# Side-chain substitutions in a minibinder for a bS18 acetyltransferase

A loop tyrosine of the target, [ribosomal protein bS18]-alanine N-acetyltransferase from Pseudomonadota, lies along the short strand of a 70-residue minibinder that otherwise consists mainly of two helices. All structures here are computer models, and every effect on binding is predicted from them rather than measured.

Target sequence: MDESMSALPTPPANARPARRQARLEVRFEALTLARLDAVLAVEQSAYPNPWTRGNFTDAIASGYQAQVLMAGEHLLGYFVAMMGVDEVHLLNITVAPAFQRQGWARVLLDALTLWARRRGAQWLWLEVRVSNLRAQHVYQAQGFRCVGERKRYYPAAQGGWREDAMIMSLAL

Starting binder: DDRDRRDFRRRTRRLMRRLRRLKRDYLAGLERDPNDRDLERRYRRRYAELMSRWRDLLAENGFSFNAAII

Each step alters the template, meaning the best binder so far, and is compared with it.

## Step 1: N61F

N61F leaves the predicted likelihood of binding about the same, and the template stands. Binder residue 61, in the second helix, hydrogen-bonds to target Asn55 through its backbone, which phenylalanine does as readily as asparagine.

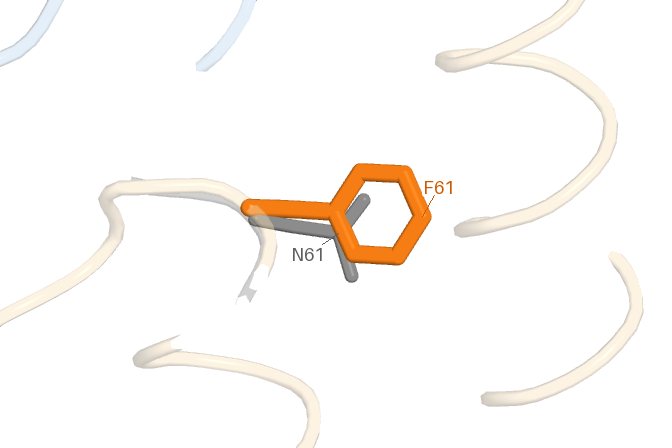
N61F, with no target residue near enough to draw; close-ups show old side chains in gray, new ones in orange and target residues in blue. Here and below, any dashes link polar atoms that lie close in one sampled model; the text goes by what most predictions agree on, which may be fewer bonds.

## Step 2: A67K

With A67K, the model finds binding about as likely, so the template is kept. Binder Ala67, in the strand, makes backbone hydrogen bonds to target Tyr47 and Asn132. Lysine instead reaches target Leu90 and Leu91 and forms a salt bridge with Glu127, while binder Asn66 loses its backbone pairing. Gains and losses may cancel.

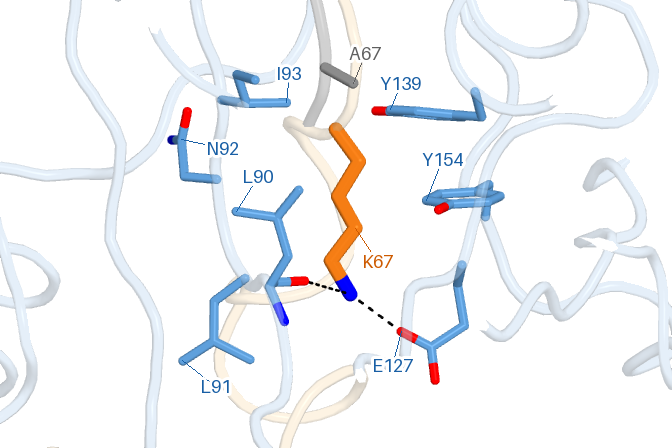
A67K with target Leu90, Leu91 and Glu127.

## Step 3: N66S

N66S also makes little predicted difference and is not adopted. The shorter serine gives up hydrogen bonds to target Glu43 and Asn49 but still touches target Tyr47 and pairs with the Leu91 and Ile93 backbone. The lost bonds appear dispensable.

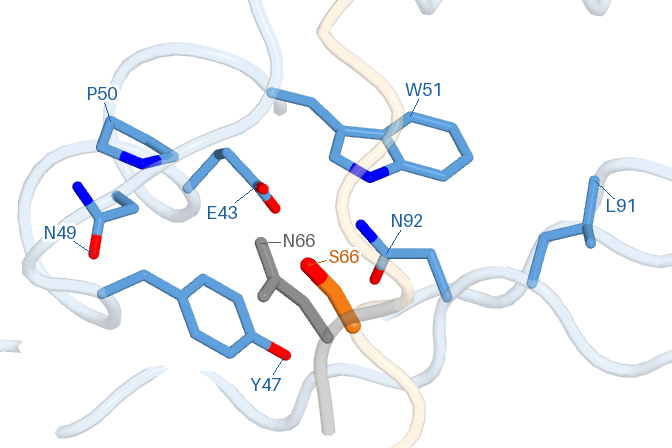
N66S with target Glu43, Tyr47 and Asn49.

## Step 4: K23W and Y43M

Together, K23W and Y43M make binding less likely in the model and are discarded. Binder Lys23, in the first helix, rests against target Val85 and forms a salt bridge with Asp86, which binder Tyr43 only grazes. The variant cannot be placed reliably. Lost charge pairing is a plausible cause, though neither substitution is isolated.

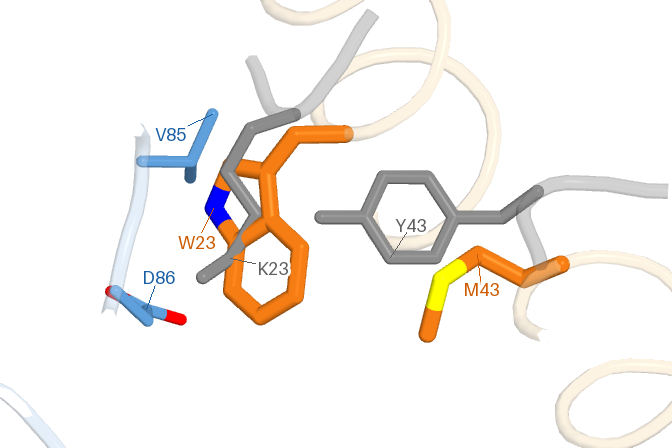
K23W and Y43M with target Val85 and Asp86.

## Step 5: K23L and I69L

The pair K23L and I69L is predicted to be less likely to bind, and the template remains. Binder Ile69, in the tail, nestles among target Ile93, Ala105, Ala135, Val138 and Tyr139. Leucine there changes the branching, while leucine at 23 removes a charge. The modelled placement is again uncertain, and either could be responsible.

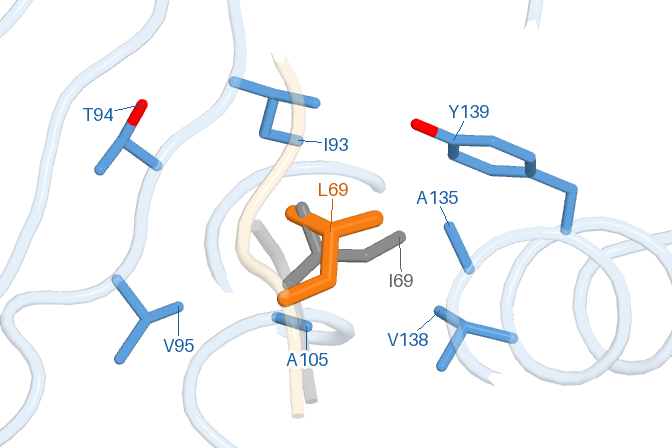
I69L with target Ile93, Ala135, Val138 and Tyr139.

## Step 6: F65V

F65V makes the binder more likely to bind, by the model, and gives a new template. Binder Phe65, just before the strand, lies against target Leu91, Glu127, Tyr153 and Tyr154. Valine keeps the Leu91 and Glu127 contacts and the backbone hydrogen bond to Tyr154, but no longer leans on the tyrosines. A compact side chain may fit more easily here.

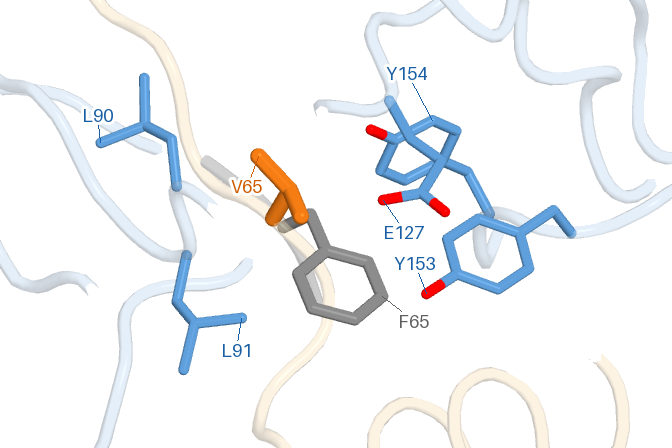
F65V with target Leu91, Glu127, Tyr153 and Tyr154.

## Step 7: K23Q

Predicted binding becomes far less likely with K23Q, which is dropped. Glutamine is polar but neutral, so it cannot replace the binder's salt bridge to target Asp86, and no dependable binding arrangement emerges. This lone substitution points to the importance of lysine's charge.

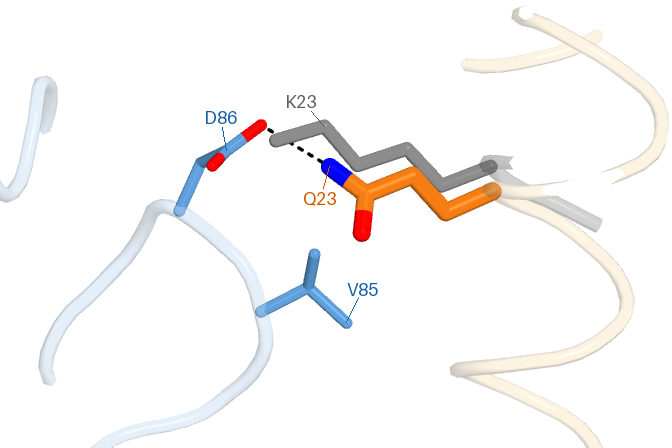
K23Q with target Val85 and Asp86.

## Step 8: R9M

The model rates R9M less likely to bind, so arginine stays. Binder Arg9, in the first helix, both touches target Asp58 and forms a salt bridge with it. Methionine preserves only the touch, suggesting that the charge pair is what matters.

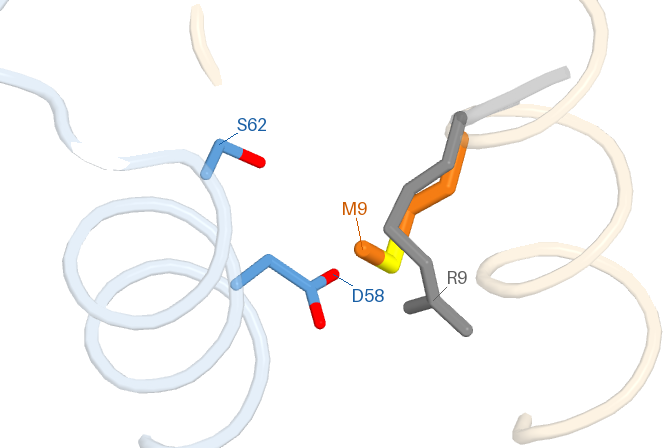
R9M with target Asp58 and Ser62.

## Step 9: V65T

V65T is about level with the template in predicted binding and is not retained. Threonine, similar in shape to the binder's valine, keeps its contacts and adds a hydrogen bond to target Glu127. The cost of stripping water from the hydroxyl may offset that bond.

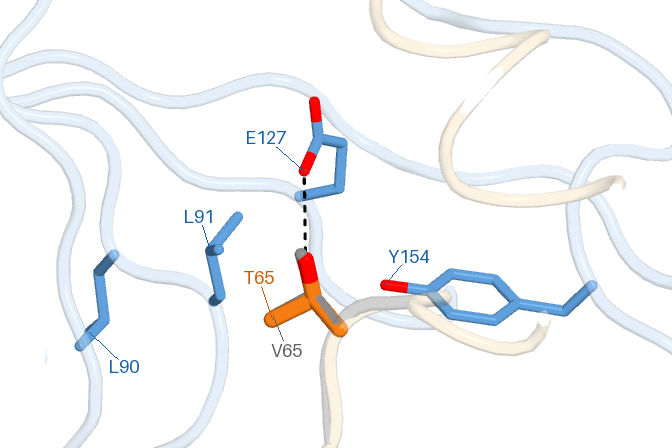
V65T with target Leu91, Glu127 and Tyr154.

## Step 10: L19M and A59R

Combining L19M and A59R yields a binder that the model considers more likely to bind, and both enter the template. Binder residue 19, in the first helix, only brushes target Val85 before and after. In the second helix, Arg59 keeps alanine's contact with target Tyr153 but approaches the like charges of Arg150 and Arg162. These contacts do not explain the gain, and neither substitution can be credited alone.

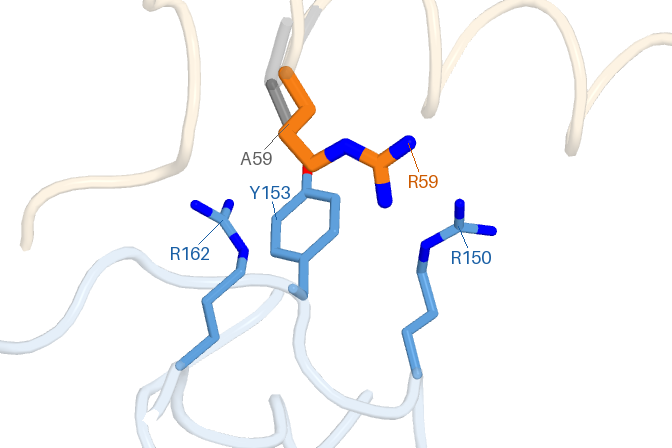
A59R with target Arg150, Tyr153 and Arg162.

## Step 11: M51W

M51W lowers the modelled likelihood of binding and is set aside. Either side chain at this second-helix position lies against target His89. With tryptophan, however, binder Arg55 trades a hydrogen bond to His89 for one to Tyr153, and binder Asn66 loses a backbone bond to target Tyr47. The bulky ring may displace its neighbors.

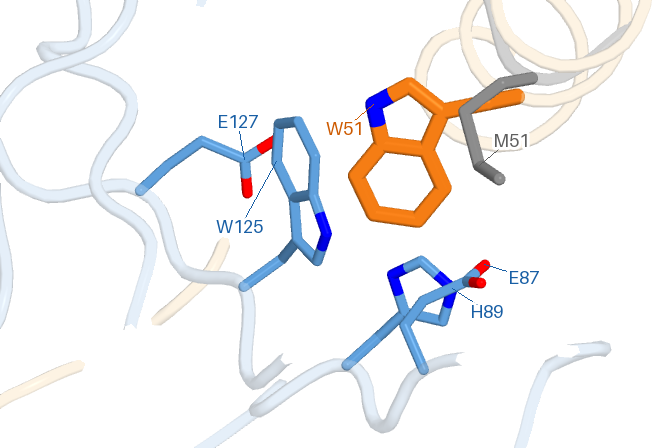
M51W with target Glu87, His89 and Trp125.

## Step 12: Y43F and A67D

A binder carrying Y43F and A67D is less likely to bind, according to the model, and the template is unchanged. Binder residue 43 loses its faint contact with target Asp86. Asp67 gains a salt bridge to target Arg129 but loses the backbone bond to target Tyr47, and binder Ala68 unpairs from Ile93 and Val95. A disturbed strand could outweigh the new bridge, although the substitutions are not separated.

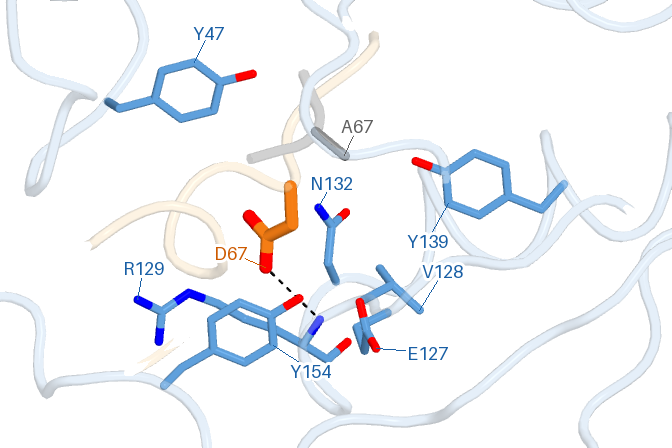
A67D with target Tyr47, Arg129 and Asn132.

## Step 13: K23L

On its own, K23L makes binding far less likely in the model and is rejected. Leucine could in principle cover target Val85 but offers Asp86 no charge, and the binder's position becomes uncertain. Polar and nonpolar replacements thus both fall short, consistent with a need for the salt bridge.

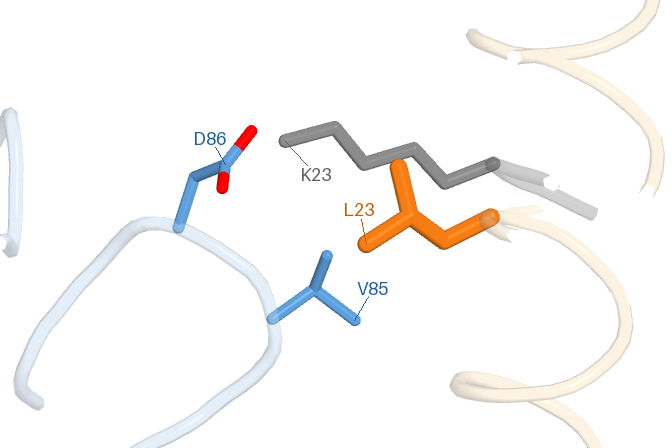
K23L with target Val85 and Asp86.

## Step 14: F63E and A68Y

The computed likelihood of binding falls sharply with F63E and A68Y, so neither is kept. In the binder's loop, Phe63 lies against target Trp51, Asn55 and Asp58. Glutamate hydrogen-bonds to Asn55 but abandons Trp51 and brings negative charge near Asp58. Binder Tyr68 reaches target Asn132 but loses alanine's backbone pairing with Ile93 and Val95. Repulsion, crowding or both may be responsible.

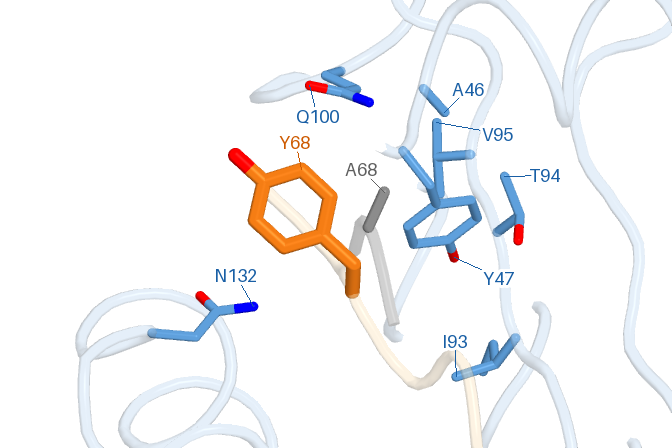
A68Y with target Tyr47, Ile93, Val95 and Asn132.

## Step 15: R55S and I70L

R55S with I70L is predicted to be less likely to bind and is not carried forward. Binder Ser55 reduces arginine's salt bridge with target Glu127 to a hydrogen bond and no longer reaches His89 or Arg150. The binder's terminal side chain shifts from target Gln100 and Arg101 toward Ala135 and Val138, still touching Arg134. Either change could account for the decline.

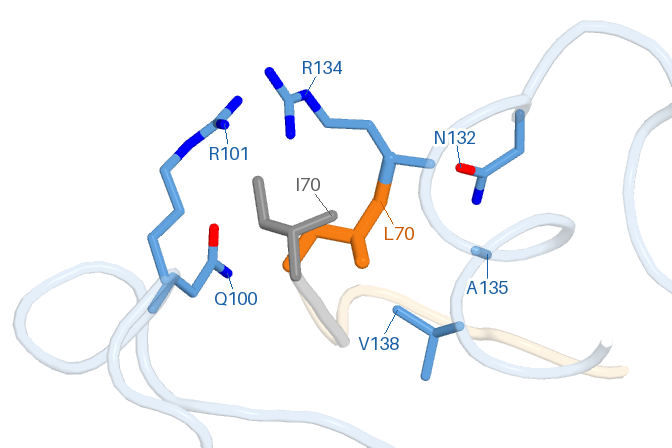
I70L with target Gln100, Arg101, Arg134 and Val138.

## Step 16: T12N

By the model, T12N is far more likely to bind, and it becomes the template. Binder Thr12, in the first helix, scarcely reaches target Tyr64, whereas asparagine lies against it and forms a hydrogen bond. Binder Phe8 and Arg9 gain contacts with target Asp58 and Ala61, respectively, although Lys23 and Arg55 lose some of theirs. The longer amide side chain may seat this helix better.

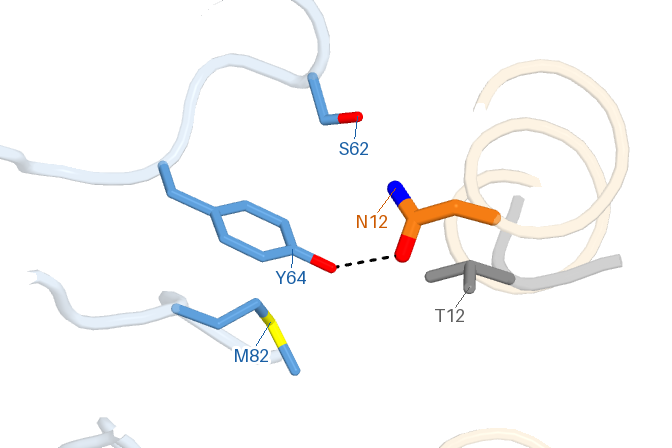
T12N with target Ser62, Tyr64 and Met82.

## What the predictions favor

The best design carries T12N, L19M, A59R and F65V. The model places it confidently and finds it far more likely to bind than the starting binder.

Final binder: DDRDRRDFRRRNRRLMRRMRRLKRDYLAGLERDPNDRDLERRYRRRYAELMSRWRDLLRENGFSVNAAII

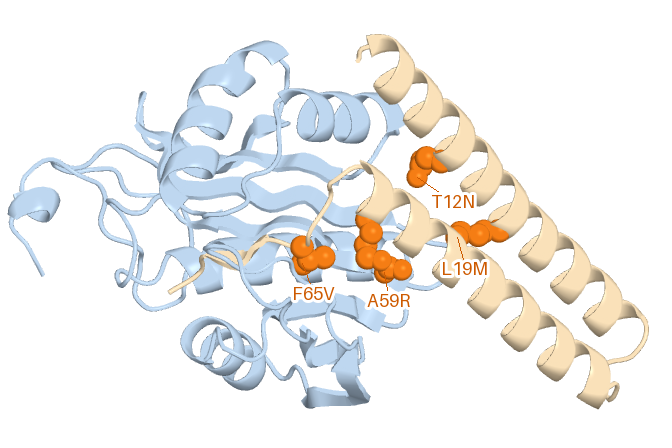
The final complex, with the target pale blue, the binder pale orange and side chains that differ from the start as orange spheres.

The predictions favor positive side chains facing the target's aspartates, especially binder Lys23 at Asp86 and also Arg9 at Asp58. They favor asparagine at binder position 12, hydrogen-bonded to target Tyr64, and a compact, branched valine or threonine at 65, beside target Leu91 and Glu127. Positions 61 and 66 tolerate the alternatives tried, and 67 accepts lysine.

Other features persist without being tested singly. Binder Phe63 covers target Trp51, Trp54 lies against target Met82, His89 and Leu91, and Arg55 pairs with target Glu127. The binder's strand, with a small alanine at 68, bonds to the backbone of target Leu91, Ile93 and Val95, leading Ile69 into a largely nonpolar pocket.

The model disfavors neutral replacements at binder positions 9 and 23 and tryptophan at 51. Less certainly, because the evidence comes from paired substitutions, it argues against acidic residues at 63 or 67 and bulk at 68.